# Fitting an antibody to a putative pre-16S rRNA nuclease

This site poses a mixed chemical problem: hydrophobic side chains sit right beside acidic ones, both in an exposed loop and along a neighbouring helix. A binder has to cover the greasy parts without stranding charges away from water. The target is a putative pre-16S rRNA nuclease from Verrucomicrobiales, and the binder is an antibody Fv. All structures and effects on binding here are computed by a model, not measured.

Target: MSDWIKAMGMDYGAARIGLAVSDDIGLLAHPLETVSAADPDRAAGRIAELVRERKTEDLVVGLPLHMDGGEGDAVTAVRRFVERLRPLLPAGVRVHERDERHSTRDAMAKLHAAGRTTKNTRKIIDQAAAVEILQGWLDQRAGG

Starting design: VH: EVQLVESGGGLVKPGGSLKLSCAASGFNFEYYAMSWVRQTPEKRLEWVAMIQPLIDKKYYPDSVKGRFTISRDNAKNTLYLQMSSLRSEDTAMYYCARLEPGYWFDYWGQGTLVTVSS VL: DIQMTQSPASQSASLGESVTITCLASQTVRKGLAWYQQKPGKSPQLLIYAASTLADGVPSRFSGSGSGTKFSFKISSLQAEDFVSYYCQQVYNFQWTFGGGTKLEIK

Computed backbone of the complex, before any changes:
Amino acid sequence: MSDWIKAMGMDYGAARIGLAVSDDIGLLAHPLETVSAADPDRAAGRIAELVRERKTEDLVVGLPLHMDGGEGDAVTAVRRFVERLRPLLPAGVRVHERDERHSTRDAMAKLHAAGRTTKNTRKIIDQAAAVEILQGWLDQRAGG
Amino acid sequence: EVQLVESGGGLVKPGGSLKLSCAASGFNFEYYAMSWVRQTPEKRLEWVAMIQPLIDKKYYPDSVKGRFTISRDNAKNTLYLQMSSLRSEDTAMYYCARLEPGYWFDYWGQGTLVTVSS
Amino acid sequence: DIQMTQSPASQSASLGESVTITCLASQTVRKGLAWYQQKPGKSPQLLIYAASTLADGVPSRFSGSGSGTKFSFKISSLQAEDFVSYYCQQVYNFQWTFGGGTKLEIK
Repeated sequence: MSDWIKAMGMDYGAARIGLAVSDDIGLLAHPLETVSAADPDRAAGRIAELVRERKTEDLVVGLPLHMDGGEGDAVTAVRRFVERLRPLLPAGVRVHERDERHSTRDAMAKLHAAGRTTKNTRKIIDQAAAVEILQGWLDQRAGG
Repeated sequence: EVQLVESGGGLVKPGGSLKLSCAASGFNFEYYAMSWVRQTPEKRLEWVAMIQPLIDKKYYPDSVKGRFTISRDNAKNTLYLQMSSLRSEDTAMYYCARLEPGYWFDYWGQGTLVTVSS
Repeated sequence: DIQMTQSPASQSASLGESVTITCLASQTVRKGLAWYQQKPGKSPQLLIYAASTLADGVPSRFSGSGSGTKFSFKISSLQAEDFVSYYCQQVYNFQWTFGGGTKLEIK
């Protein structure tokens, strides 16, 4: 087992995918990149490249469940993208799904919109969502 | 150049409240985790609060949990520490510090002194 | 809670000598350890992170080593500006505990 936790968080959307990475000790999540999802093959390729470069061992993917725990088209879209991504990932990378039902996305959108262009705001919101997904996973691991 | 400037320290009686501010410049404030660290008169260093970038998730040691609240205003590039139910052991120089991704506290302000005394 | 025991509390040395400061963790912190320098009247400055990696701009005479519970910090060929205080800090959990500090004094 490595001395470090190498994890990446992913907030999938049809237009854009937000990415976050853990620090080397697995305590804090940090923003990484927003990737265009317009071409899903190119997006999957870019994400796989980042996974290789950072030697990611765990990929944590947000799962946009309905508030009652039900799965809809958004969950299907996420899983379809993960299945496109999976063959491109290095061997041994574990993919985790994380429930997003209590995400602070809307509150974050308000906080980050002040003083920003619309395009800039969308990139920051996507990365913030990925940070929230990964941080939740890291916190749960530490708590045990 | 990265600069962190604390203010709002002063003398306060036990049980009292005080709000510290830290003005940040020279970097993209909203992308960095920010923290408060204090140094007691005995020169002991203690971490007292941290707030993550973007998602504003907050962390505290047990010694201040429930009494101190960290917050940030990204539009003003300002970090805050709201302290309440102050005790004599809270007397310290309070530093604002930045957490560089992959590093620990890489930049610190000059500090602001809080004295809790009857 | 993770306790950090830093030794010695003070150390005298001459210019050009080498010194070693030790931090012991009460339980493993893996490589989650940082070292800071603090000059009188100033805030701490990061020297070493991840137990052994020098921060940008830090002279090569500073070094760190260790993993788990025992960590060492060494200054080779002491310069006049090095006679100040040094602290370790564990960052393995959200206690972020500091050692008690070492004051380095010129003989």

H: and L: mark the binder's heavy and light chains, and residues without a prefix belong to the target. Numbering is sequential along each chain. Each step modifies the running best and is compared with it.

## The heavy-chain loops around H30, P31 and the helices

Q: What follows from Q to M at position H:52, K to M at position L:31 and V to F at position L:91?

A: The design ranks worse, and the start remains the running best. H:Q52 originally hydrogen-bonds to Q135 and the A29 backbone, while L:K31 lies against W4 and L:V91 against I25. Methionine cannot reproduce those bonds, but the variant has no reliable pose, so the cause is uncertain.

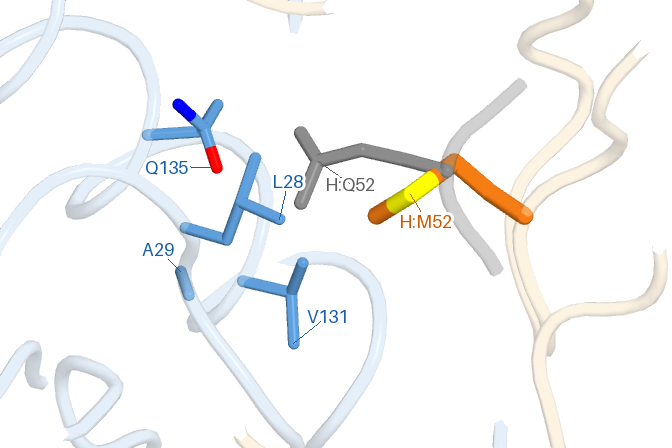
Q to M at position H:52 near L28, A29 and Q135, with the old side chain gray, the new one orange and target residues blue. Dashes in these pictures mark polar contacts in a single prediction; the discussion ignores those that don't recur across predictions.

Q: How does the design respond to P to A at position H:53 and P to I at position H:101?

A: The predicted effect is positive, and both replacements are kept. H:A53 meets P31, where proline had no stable contact, and H:I101 retains the contact with H30, although H:Y59 loses its hydrogen bond to D139. Removing the prolines may let the loops settle better, but neither replacement is tested alone.

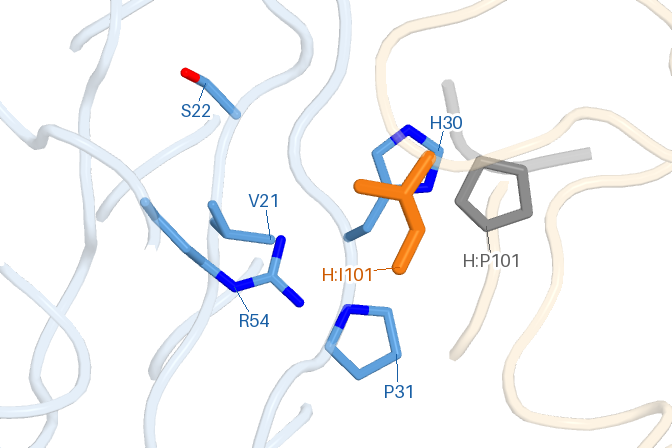
P to I at position H:101, with V21, S22 and H30.

Q: What about L to T at position H:54 with Y to S at position L:92?

A: This pair is far less likely to bind, by the model, and is dropped. H:L54 nestles among P31, H112, Q127 and A128, whereas L:Y92 only grazes I25 and L27. Small, polar threonine plausibly fills the leucine's niche poorly, though no dependable pose confirms this.

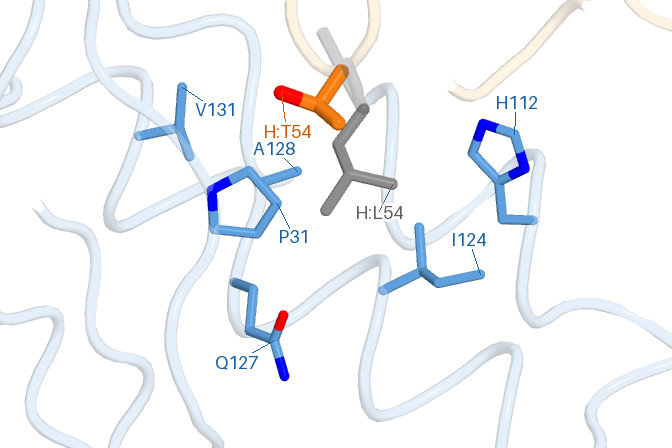
L to T at position H:54, among P31, H112, Q127 and A128.

## The D23 to L28 loop and nearby W4

Q: What does Y to L at position H:103 do?

A: It is predicted to strengthen binding greatly and joins the running best. Tyrosine only brushes D23, while leucine rests against D23, I25, L27 and L28. Elsewhere, H:L54 reaches I124, L:Y92 meets I25 and L:R30 hydrogen-bonds to the D3 backbone, as H:W104 leaves I25 and L:A50 leaves W4. A smaller aliphatic group seems to suit this loop better than a bulky ring.

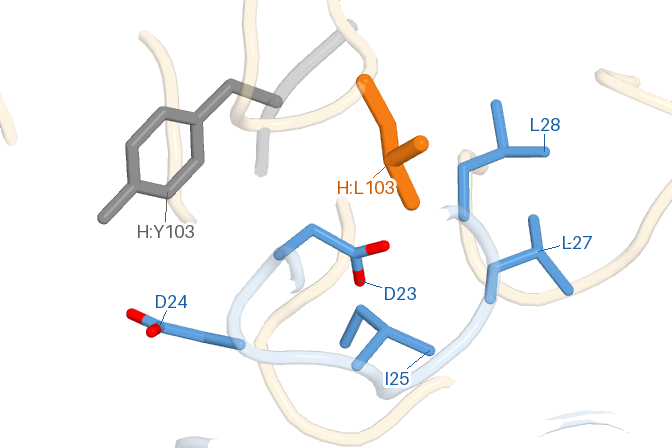
Y to L at position H:103, beside D23, I25, L27 and L28.

Q: What comes of K to R at position L:31?

A: The ranking is about the same, so lysine stays. Both long, positive side chains lie against W4 and appear interchangeable there.

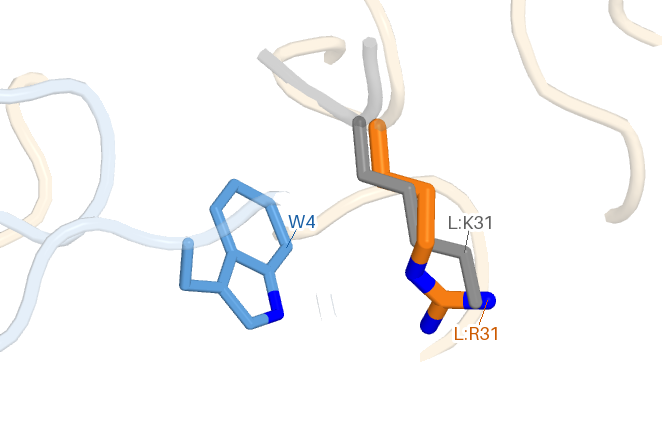
K to R at position L:31, next to W4.

Q: How do A to S at position H:33, G to D at position H:102 and N to S at position L:93 fare?

A: Together they rank better, and all are carried forward. Where glycine skimmed D23, H:D102 hydrogen-bonds to the D24 backbone, despite that residue's like charge. H:S33 still has no lasting contact, and L:S93 still only grazes L27. Contacts from H:Q52 to L28 and H:L54 to I124 lapse. The new bond may explain the gain, but its effect is not isolated.

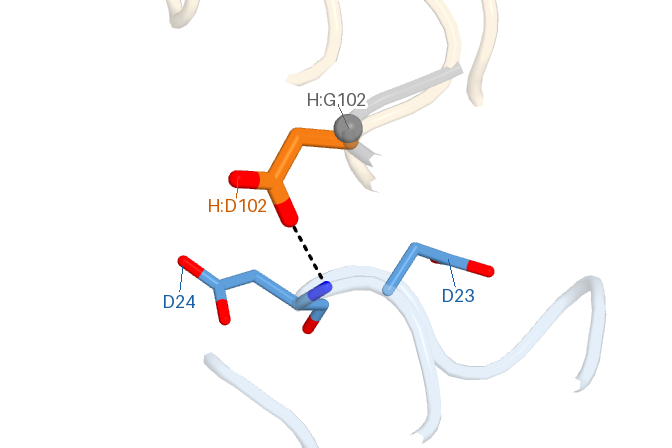
G to D at position H:102, with D23 and D24.

Q: What happens with D to E at position H:102?

A: The predicted effect is neutral, and aspartate stays. Glutamate keeps the backbone bond and leans on D23 and D24, but its charge now lies near both. Added packing and added repulsion may cancel.

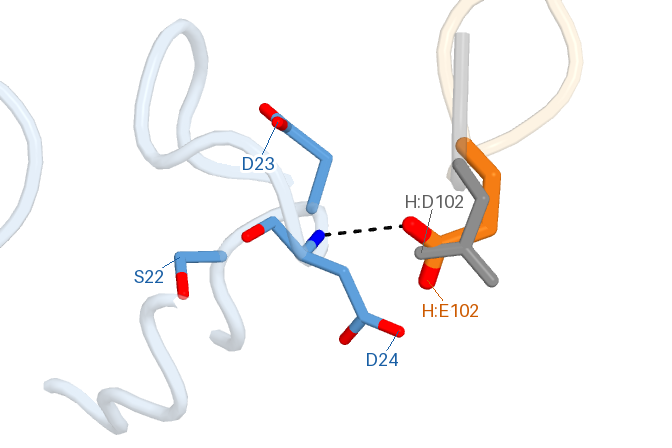
D to E at position H:102, near S22, D23 and D24.

Q: And L to A at position H:103?

A: The design ranks about level, so leucine is retained. Alanine gives up the leucine's loop contacts and H:D102 loses its bond, while H:W104 finds D23, H:I101 finds S22 and H:D56 finds L111. These may compensate. The earlier gain at H:103 may also owe more to removing tyrosine than to leucine's own contacts.

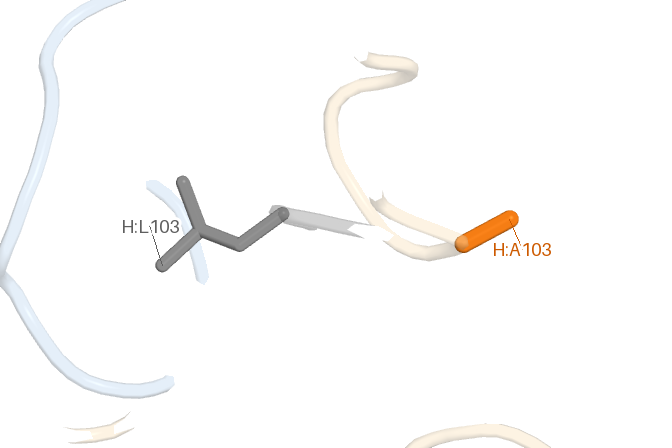
L to A at position H:103, with the old binder laid onto the new pose.

## Across the interface, from D23 to Q135

Q: What is the result of Y to L at position H:31 with D to N at position H:102?

A: Predicted binding is essentially unchanged, and neither is adopted. H:L31 keeps the tyrosine's contact with P31 but not with I124. Asparagine preserves the bond to the D24 backbone, suggesting that H:102 needs no negative charge.

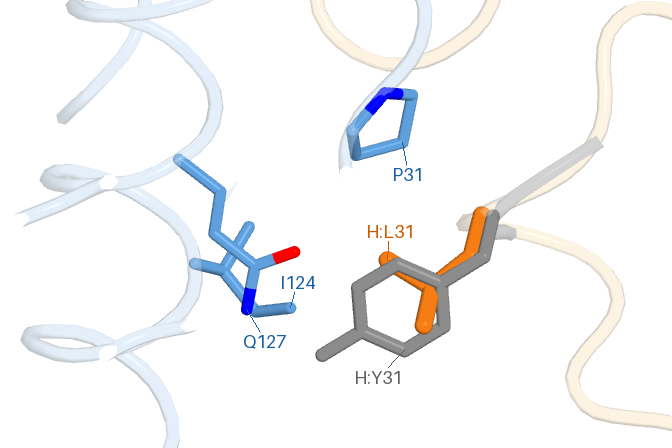
Y to L at position H:31, with P31, I124 and Q127.

Q: What about Y to K at position H:59, L to N at position H:103 and W to S at position L:96?

A: The predicted effect is negative, and the set is discarded. H:Y59 covered L28, and L:W96 covered L27 and L28, but their successors make no stable contact. H:N103 hydrogen-bonds to D23 while leaving I25, L27 and L28. Since alanine is tolerated at H:103, losing the aromatic rings is a plausible cause, though a polar asparagine could also cost something.

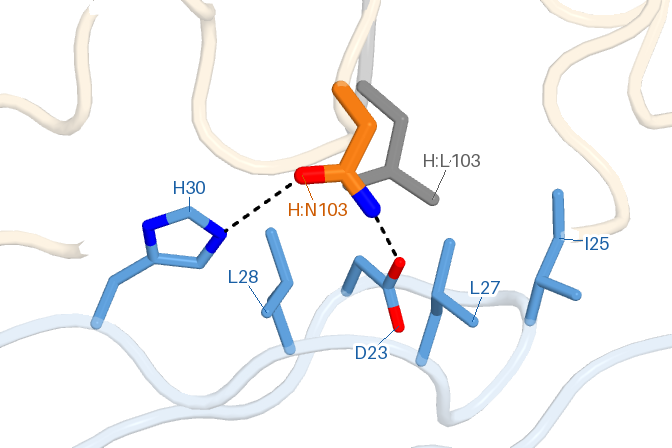
L to N at position H:103, near D23, I25, L27 and L28.

Q: How do Q to K at position H:52, L to V at position H:54 and I to S at position H:55 fare?

A: They rank far worse and are rejected. The original trio bonds to A29, Q135 and H112 and covers P31 and the helix from Q127 to Q135. The model cannot place the variant with confidence. Shorter side chains probably leave that helix poorly covered, and lysine cannot both donate and accept hydrogen bonds as glutamine does.

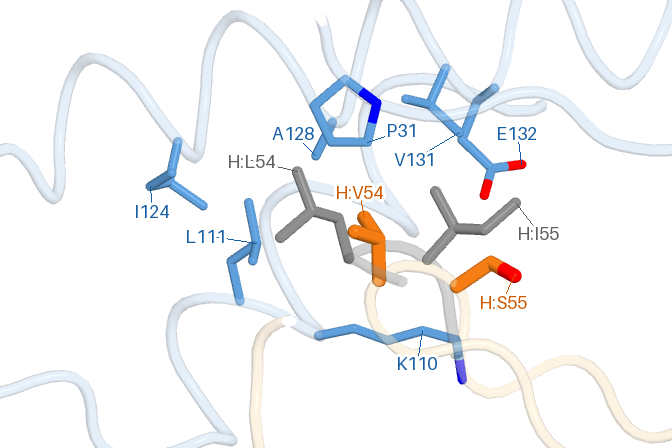
L to V at position H:54 and I to S at position H:55, with P31, A128, V131 and E132.

Q: What follows from Y to H at position H:31 and Q to L at position H:52?

A: The pair is predicted to weaken binding and is set aside. Histidine holds P31 but loses I124. Leucine touches L28 and Q135 without the glutamine's hydrogen bonds. Because an earlier variant loses the I124 contact at no evident cost, the missing bonds are the likelier explanation.

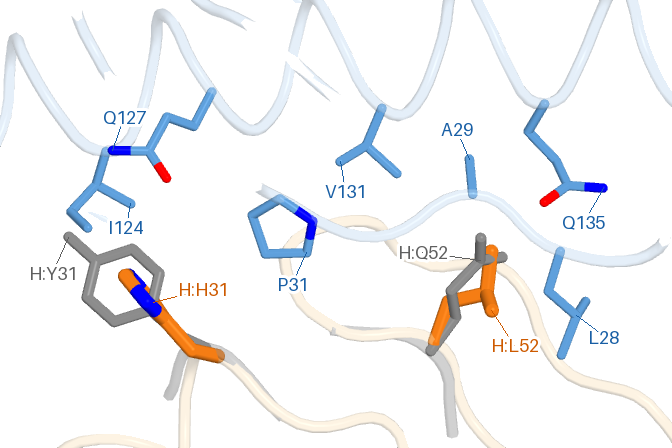
Q to L at position H:52 and Y to H at position H:31, with A29, P31, I124 and Q135.

## Around I25, H30 and P31

Q: What does Y to I at position L:92 do?

A: The ranking holds roughly steady, and tyrosine stays. Either residue sits against I25, so nonpolar bulk seems sufficient here.

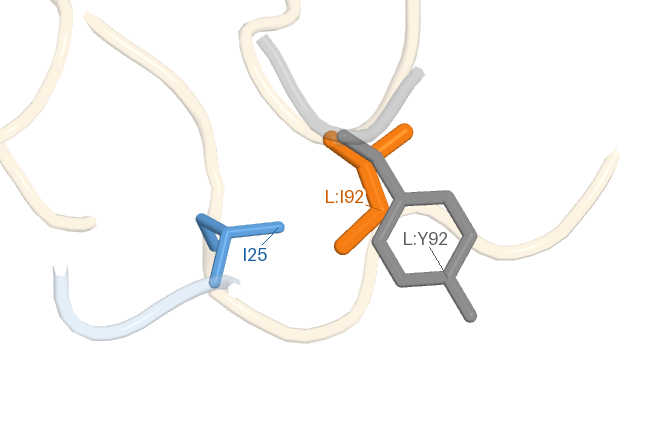
Y to I at position L:92, beside I25.

Q: What comes of I to V at position H:101?

A: The design is about as likely to bind, by the model, and isoleucine remains. The shorter valine loses V21 but still touches H30, and its backbone gains a hydrogen bond to that histidine, perhaps an even trade.

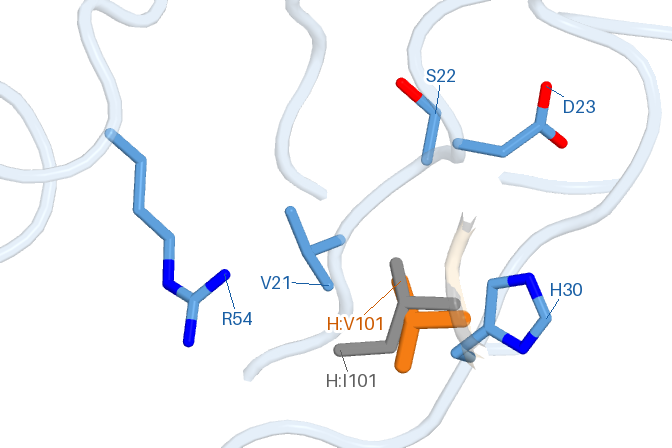
I to V at position H:101, near V21, S22 and H30.

Q: What happens with A to G at position H:53 and G to A at position L:32?

A: The variant ranks worse and is not kept. H:G53 loses P31 and only skims V131, and H:I101 slips off V21, although L:A32 meets I25 more fully than glycine did. Glycine may loosen the heavy-chain loop, or the added light-chain methyl may shift the fit. This step cannot separate the two.

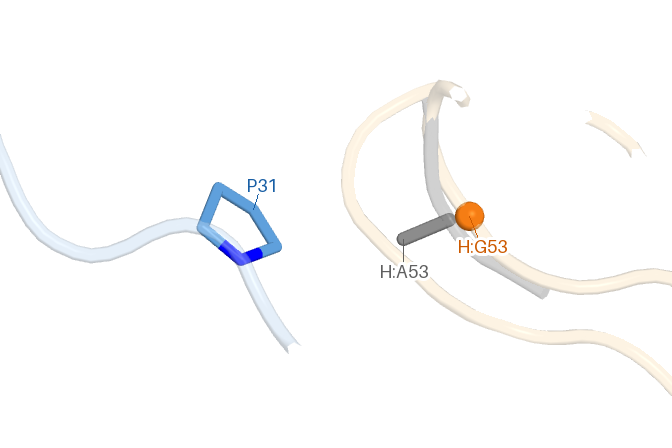
A to G at position H:53, beside P31.

## The whole interface

The overall best design carries H:S33, H:A53, H:I101, H:D102, H:L103 and L:S93. It ranks far better than the start, and its interface is confidently predicted.

Final design: VH: EVQLVESGGGLVKPGGSLKLSCAASGFNFEYYSMSWVRQTPEKRLEWVAMIQALIDKKYYPDSVKGRFTISRDNAKNTLYLQMSSLRSEDTAMYYCARLEIDLWFDYWGQGTLVTVSS VL: DIQMTQSPASQSASLGESVTITCLASQTVRKGLAWYQQKPGKSPQLLIYAASTLADGVPSRFSGSGSGTKFSFKISSLQAEDFVSYYCQQVYSFQWTFGGGTKLEIK

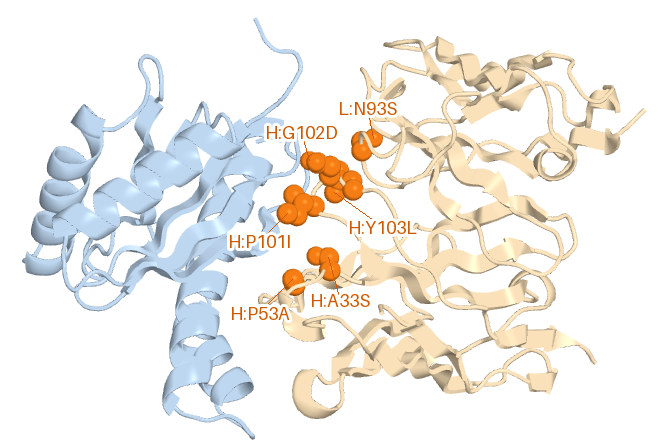
The final complex, with the target pale blue, the binder pale orange and side chains that differ from the start as orange spheres.

On the helical side, the predictions favor an amide at H:52 to bond with A29 and Q135, and full-sized aliphatic residues at H:54 and H:55. Alanine at H:53 lies against P31, and salt bridges from H:E30 to R116 and H:K57 to D139 persist, though no step tests them.

Around the D23 to L28 loop, they favor isoleucine or valine at H:101, a hydrogen-bonding side chain at H:102, and leucine or alanine at H:103. Nonpolar bulk at L:92 covers I25, while aromatic rings at H:59, L:94 and L:96 cover the L27 and L28 patch.

The clearest thing to avoid is tyrosine at H:103. Combined replacements also argue against shrinking H:54 and H:55, giving up the hydrogen bonds of H:52, or setting polar side chains against the loop's leucines.